User: What is the target?

Advisor: It is a DUF3253 domain-containing protein from an Anaerolineales bacterium, possibly just one domain of it.

User: Here is the target sequence: MSSKKYTKKISDEEVRETILQMCSAAGTDSSVKPEDIAIEIYPEEWQSVLKRVRLFAKQLALTNEIEILRKGQPVDPNDFKGLIRLRVTEAFLNGDNERANLSIA
And the starting 68-residue minibinder: QSLRRELRRLRLAMILQIRIIERLKARIQNASSSEERERLERRLERQTRQYERNFRRAEHIKEELQQQ

Predicted starting complex, target first:
């Protein structure tokens, strides 16, 4: 059996955390392309990670940690297509100490 | 204020980077192939450089805030 799913070695938590890290670094006045997140995770085969990045972006948007943007406008996390960008919410930034403390436990 | 907001986002980003870096180090130790290890080492280097940039920016902001 070939290891045709090399992306399985990249944990769901790693993908989720990378989305949040890159969006947090960009701030609420900027946005991040899913492709750039995928390239950061696995530059040699970044296309293989892109669907997972979009999947976790949806999950994070449904929990109001990020917004999914199309042409600069927030779109429905359950119904988006095409070129999107990701942006952290003020709600996530305002809770940053709580999330950081949880990671210590 | 924009400096305090930037410092808060940098601190959050750095906390998340520390977790990513720690996981990369553990995975490098347990890599099953040299190809996997080299991929992980390249990512670790990028994350470390980005962390250092964030740290320096955050220190600069803290100095500016203390002088106000």
């Amino acid at each position: 059996m070939s290891s045709k799913k090399y992306t399985k070695k990249i944990s769901d938590e790693e993908v989720r955390e990378t989305i949040l890290q890159m969006c947090s670094a960009a701030g609420t006045d900027s946005s991040v392309k899913p492709e750039d997140i995928a390239i950061e995770i696995y530059p040699e085969e970044w296309q293989s990670v892109l669907k997972r990045v979009r999947l976790f972006a949806k999950q994070l948007a449904l929990t109001n940690e990020i917004e999914i943007l199309r042409k600069g406008q927030p779109v429905d996390p359950n119904d988006f297509k095409g070129l999107i960008r990701l942006r952290v919410t003020e709600a996530f930034l305002n809770g940053d100490n709580e999330r950081a403390n949880l990671s210590i436990a | 204020q924009s400096l305090r907001r930037e410092l808060r986002r940098l601190r959050l980003a750095m906390i998340l980077q520390i977790r990513i870096i720690e996981r990369l180090k553990a995975r490098i130790q347990n890599a099953s192939s040299s190809e996997e290890r080299e991929r992980l080492e390249r990512r670790l280097e990028r994350q470390t450089r980005q962390y250092e940039r964030n740290f320096r920016r955050a220190e600069h902001i803290k100095e500016e805030l203390q002088q106000q």
Where is the site?

Advisor: It is mainly helical, spanning target residues Y6 to G27, E40 to E44, E90 to N94, and I104. Two binder helices face it. All structures and outcomes here are computed, and none has been confirmed by experiment.

User: The first step changes binder I to L at position 20 and Q to F at position 47. What happens?

Advisor: I20, on the first helix, rests against target E17 and Q21, while Q47, on the second, hydrogen-bonds to target E40. The pair is predicted to be damaging. No reliable bound arrangement emerges, so neither change can be singled out, and the start remains the running best.

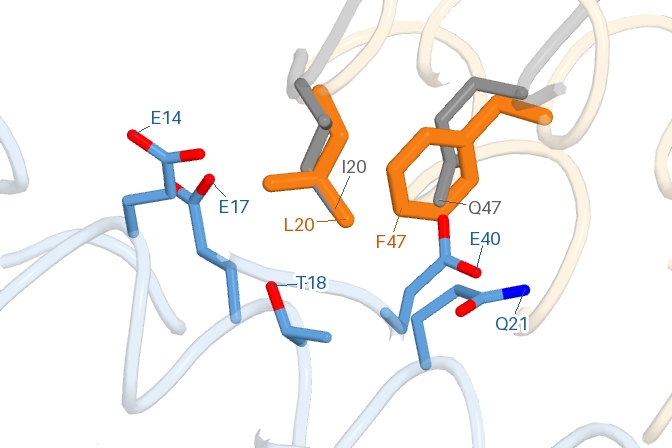
I to L at position 20 and Q to F at position 47 near target E17, Q21 and E40, with old side chains gray, new ones orange and target residues blue. The close-ups each come from a single predicted structure, whose polar contacts are dashed; the text counts only contacts that most of the models share.

User: What about R to Y at position 19 with R to L at position 39?

Advisor: R19 forms a salt bridge with target E17, and R39 lies against target Y42 and E44. This variant underperforms in silico and cannot be placed with confidence. Removing positive charges beside glutamates is a plausible cause.

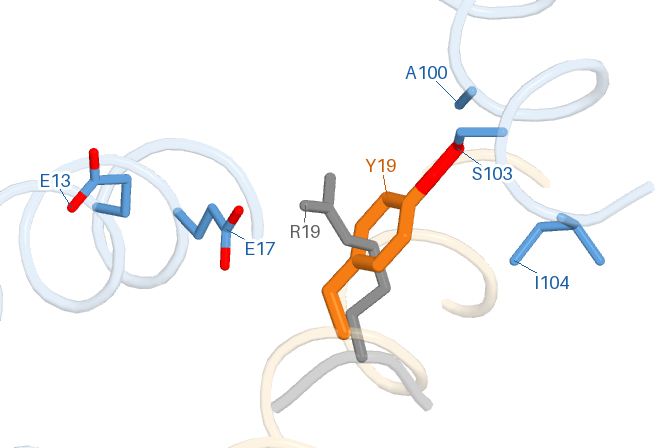
R to Y at position 19, with target E13, E17 and I104.

User: And L to I at position 12 with E to R at position 35?

Advisor: L12 touches target S24 and F92, while E35 has no lasting contact. The modelled interface improves, making this the running best. I12 sits against target F92 and L93, and binder R8 also reaches L93. Isoleucine may suit that hydrophobic patch, though R35, still without a partner, could help by adding positive charge near an acidic site.

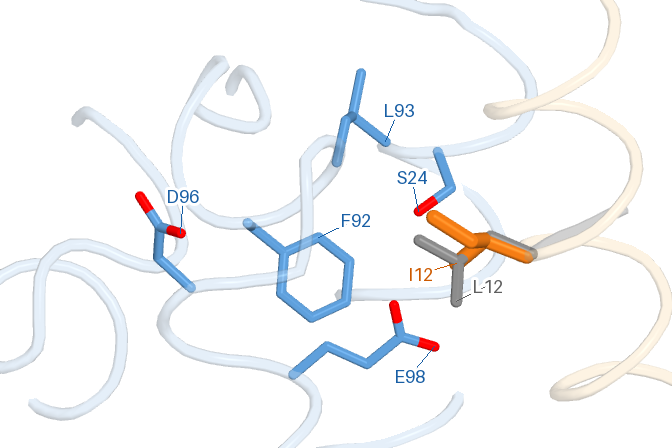
L to I at position 12, with target S24, F92 and L93.

User: How about R to P at position 23, R to E at position 46 and Q to W at position 47?

Advisor: R23 pairs with target E17, R46 pairs with target E40, and Q47 hydrogen-bonds to E40. Predicted affinity falls sharply, with no dependable pose. Each change is suspect: proline disrupts helices, glutamate should repel E40, and tryptophan is bulky.

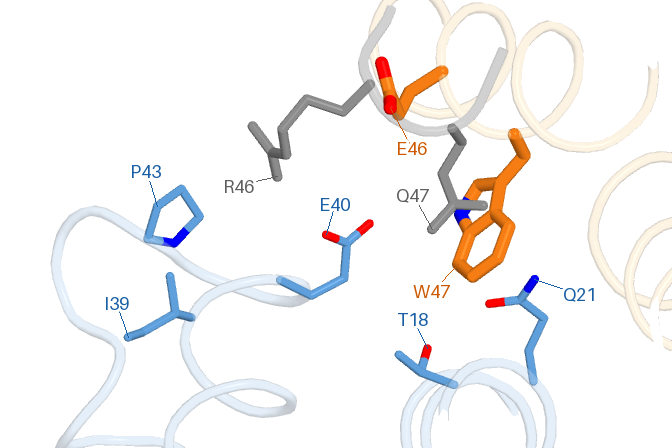
Q to W at position 47 and R to E at position 46, with target Q21, E40 and P43.

User: What does E to D at position 6 do?

Advisor: E6, early in the first helix, makes no consistent target contact. The change is predicted to be strongly advantageous and joins the running best. D6 has no steady partner either, and binder R43 loses a salt bridge to target E40, so the contacts do not explain the gain.

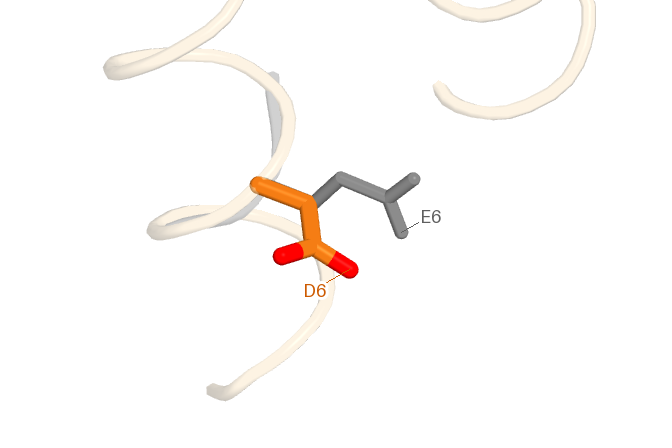
E to D at position 6, with no target residue close enough to draw.

User: And Q to M at position 47?

Advisor: Q47 still hydrogen-bonds to target E40. With methionine, predicted affinity rises, and the change is kept. M47 leans on target Q21, and binder Q17 gains a hydrogen bond to that same residue. A slim, flexible side chain may fit here more easily than the aromatic ones, although those were tried only alongside other changes.

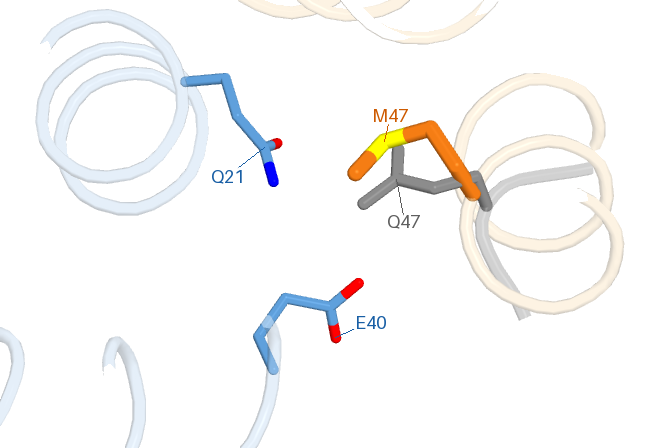
Q to M at position 47, with target Q21 and E40.

User: What about Q to K at position 17?

Advisor: Q17 lies against target Q21 and hydrogen-bonds to it. The variant is predicted to bind much worse. K17 gains a salt bridge to target E40 but gives up the hydrogen bond, while binder E36 and R39 lose target K9 and Y6, respectively. The new charge pair may draw the binder away from its other contacts.

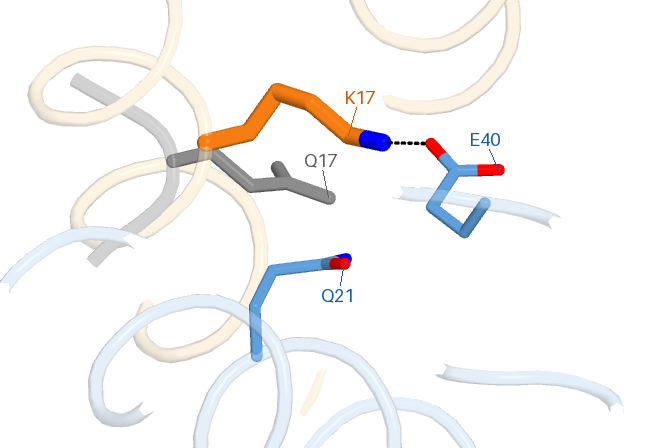
Q to K at position 17, with target Q21 and E40.

User: Suppose we change R to S at position 19 and L to Y at position 24?

Advisor: R19 has its salt bridge to target E17, and L24 only grazes target E14. The modelled interface deteriorates markedly. S19 hydrogen-bonds to E17 and Y24 to E14, but binder Q17 and I20 lose interactions with target Q21. Neutral hydrogen bonds may be a poor substitute for the charge pair, or the tyrosine may crowd the interface.

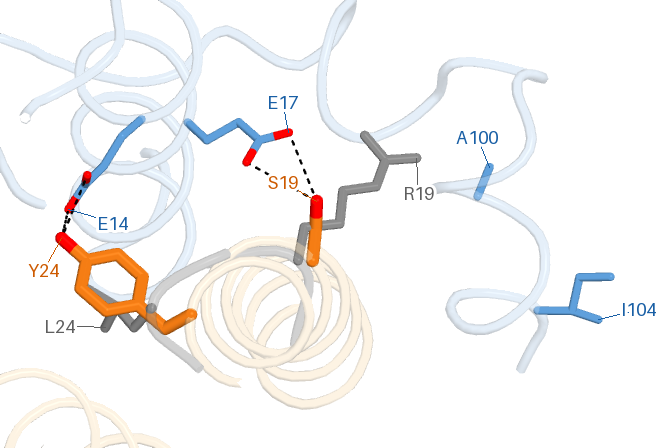
R to S at position 19 and L to Y at position 24, with target E14 and E17.

User: And Q to M at position 1?

Advisor: Q1 sits at the binder's tip, with no regular target contact. Predicted affinity falls. M1 finds no partner, and binder E36 and R39 again lose target K9 and Y6. Nothing local explains this.

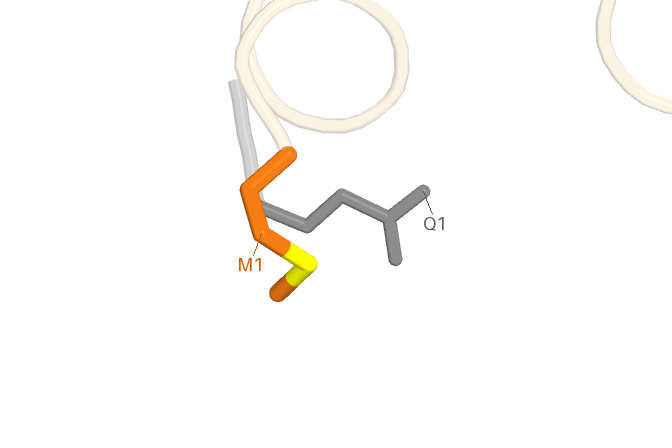
Q to M at position 1, with no target residue near enough to show.

User: What happens with R to S at position 8?

Advisor: R8 rests on target L93 and hydrogen-bonds to its backbone. The change is predicted to be damaging. S8 hardly reaches L93, and binder Q17 loses its hydrogen bond to target Q21. Serine's short reach may leave this edge less well supported.

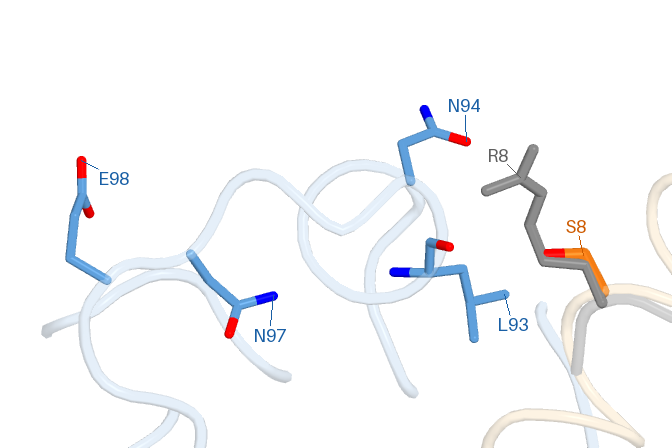
R to S at position 8, with target L93 and N94.

User: And R to L at position 46?

Advisor: R46 forms a salt bridge with target E40, hydrogen-bonds to its backbone and touches target P43. The variant underperforms badly in silico, with no trustworthy pose. Leucine can make neither polar interaction, which suggests that this arginine anchors the second helix.

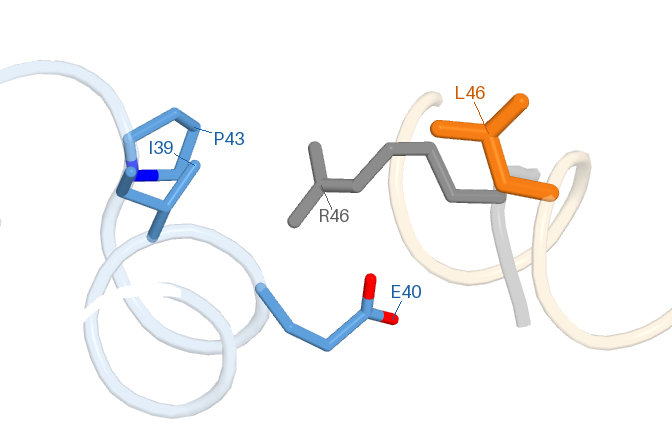
R to L at position 46, with target I39, E40 and P43.

User: What about R to L at position 5, R to N at position 8 and A to V at position 13?

Advisor: R5 pairs with target E90, R8 holds target L93, and A13 sits against target S24 and A25. Together the changes are predicted to bind better, and all enter the running best. L5 lies on target E90 and L93, N8 just brushes L93 and N94, and V13 keeps the alanine's partners. Binder R9 gains a hydrogen bond to the backbone of target S24. Leucine may take over covering L93, making R8 dispensable, but the credit cannot be divided.

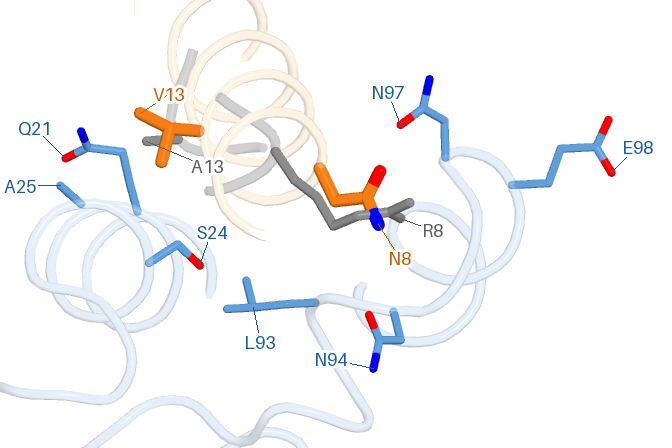
A to V at position 13 and R to N at position 8, with target S24, A25, L93 and N94.

User: Then V to I at position 13 with L to V at position 16?

Advisor: V13 meets target S24 and A25, while L16 nestles among target E17, L20, Q21 and I104. Predicted affinity falls steeply, and the binder's placement becomes uncertain. Isoleucine may overfill a tight spot, or valine may fall short of the leucine's partners.

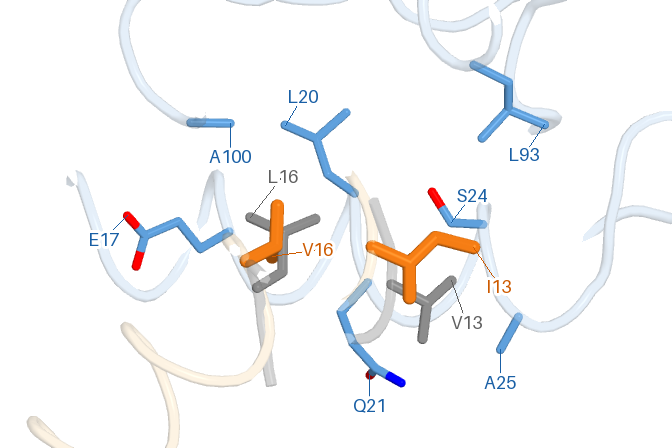
L to V at position 16 and V to I at position 13, with target L20, Q21, S24 and A25.

User: How about L to A at position 5, V to A at position 13 and R to E at position 39?

Advisor: L5 covers target E90 and L93, V13 touches target S24 and A25, and R39 pairs with target E44 beside P43. The modelled interface deteriorates. The binder shifts, A5 loses steady contact, A13 touches target Q21, S24 and A25, and E39 only skims target Y42. Lost hydrophobic contact and a reversed charge near E44 could both contribute.

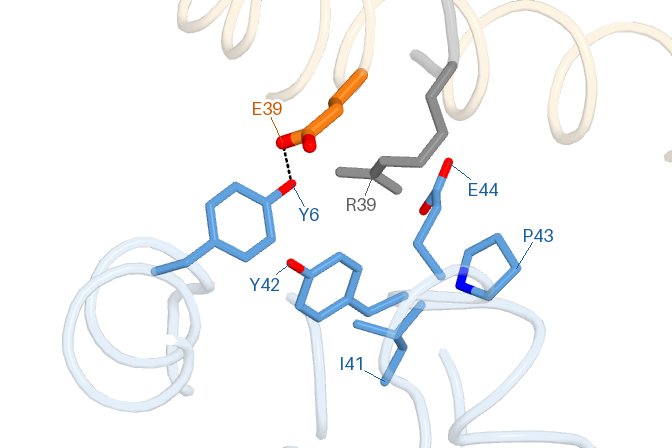
R to E at position 39, with target Y42, P43 and E44.

User: And I to M at position 15?

Advisor: I15, on the first helix, has no persistent target contact. The change is predicted to be tolerated, with about the same result, and is not kept. M15 makes no steady contact either, probably explaining the indifference.

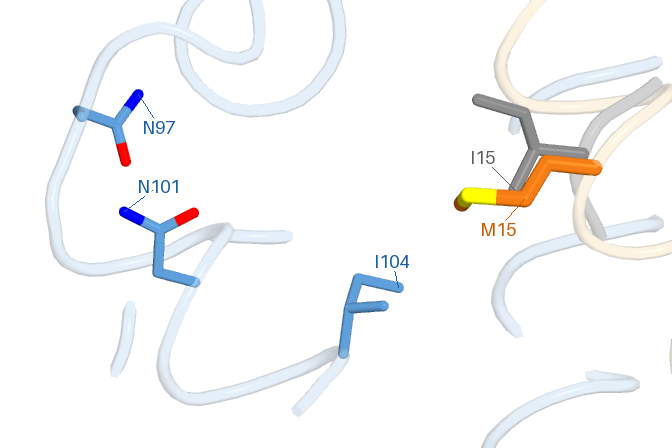
I to M at position 15, with target N97, N101 and I104.

User: What about Q to S at position 17, R to D at position 27 and N to E at position 30?

Advisor: Q17 touches target Q21. R27 pairs with target E14 and hydrogen-bonds to target Y6 and the K9 backbone, while N30 has no steady partner. Predicted affinity is essentially unchanged, so the running best stands. S17 hydrogen-bonds to Q21, E30 stays free, and D27 pairs with target K8 but sits near the like charge of E14. Gains and losses may cancel.

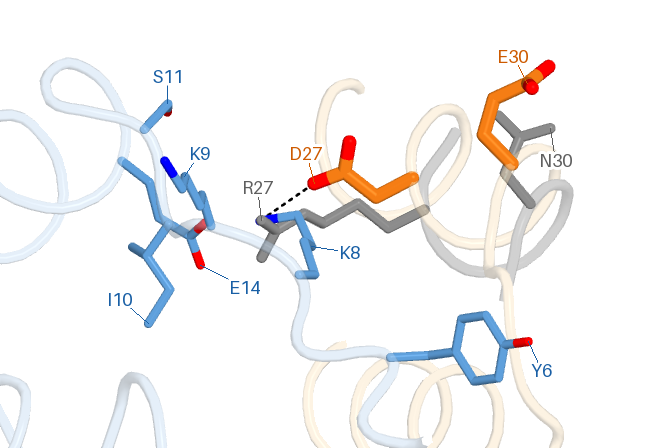
R to D at position 27 and N to E at position 30, with target Y6, K8, K9 and E14.

User: And S to A at position 32?

Advisor: S32 lies in the loop between the binder's helices, without lasting target contact. The modelled interface holds level, and serine stays. A32 also has no regular partner, so the lost hydroxyl probably matters little.

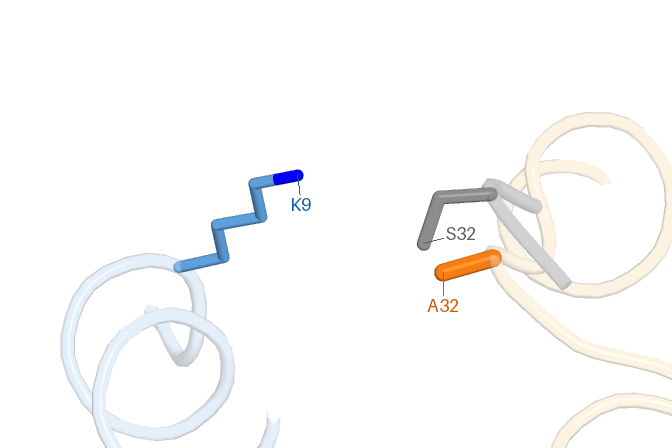
S to A at position 32, with target K9.

User: What does I to H at position 12 do?

Advisor: I12 rests against target F92 and L93. The variant is predicted to bind worse. H12 keeps both neighbours and adds a hydrogen bond to the F92 backbone, but a polar ring probably suits this hydrophobic patch less well.

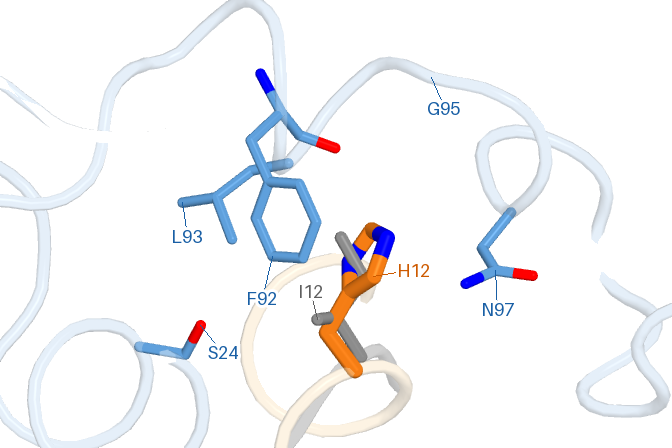
I to H at position 12, with target F92 and L93.

User: Which design is best overall?

Advisor: It is the one from step 12, carrying L5, D6, N8, I12, V13, R35 and M47. It is predicted to bind far better than the start, with a confidently modelled interface.
Its sequence is: QSLRLDLNRLRIVMILQIRIIERLKARIQNASSSRERERLERRLERMTRQYERNFRRAEHIKEELQQQ

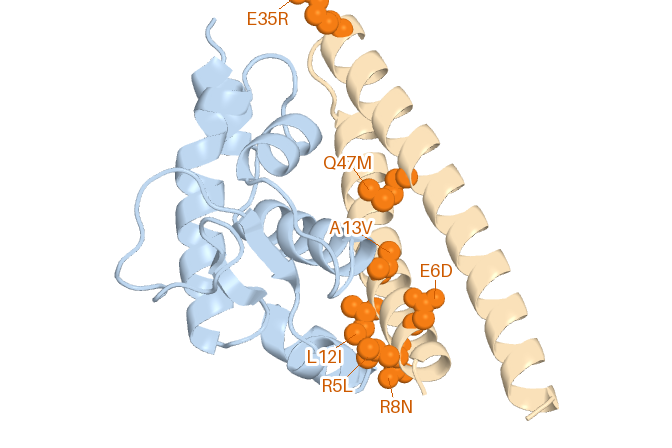
The final complex, with the target pale blue, the binder pale orange and side chains differing from the start as orange spheres.

User: So what does this target want from a binder?

Advisor: The predictions favor aliphatic side chains along the first helix: L5 and I12 around target L93 and F92, a compact V13 against target S24 and A25, and L16 reaching target L20 and I104. Binder R9 adds hydrogen bonds to the backbone of S24 and A25, while Q17 and I20 meet target Q21.

They also favor arginines facing the target's glutamates: R19 and R23 at E17, R27 and R43 at E14, R39 at E44, and R43 and R46 at E40. R46 has the clearest individual support, while R27 appears replaceable. D6 and M47 each help in silico, although neither has a steady target contact in the final model.

The predictions argue against removing R46 or placing lysine at position 17, histidine at 12, methionine at 1, or serine at 8 while R5 is present. Less certainly, since the changes came in groups, they disfavor losing R19 or R39, aromatics at 47, proline at 23, and enlarging V13 while shortening L16. An extra hydrogen bond or salt bridge does not by itself ensure higher predicted affinity.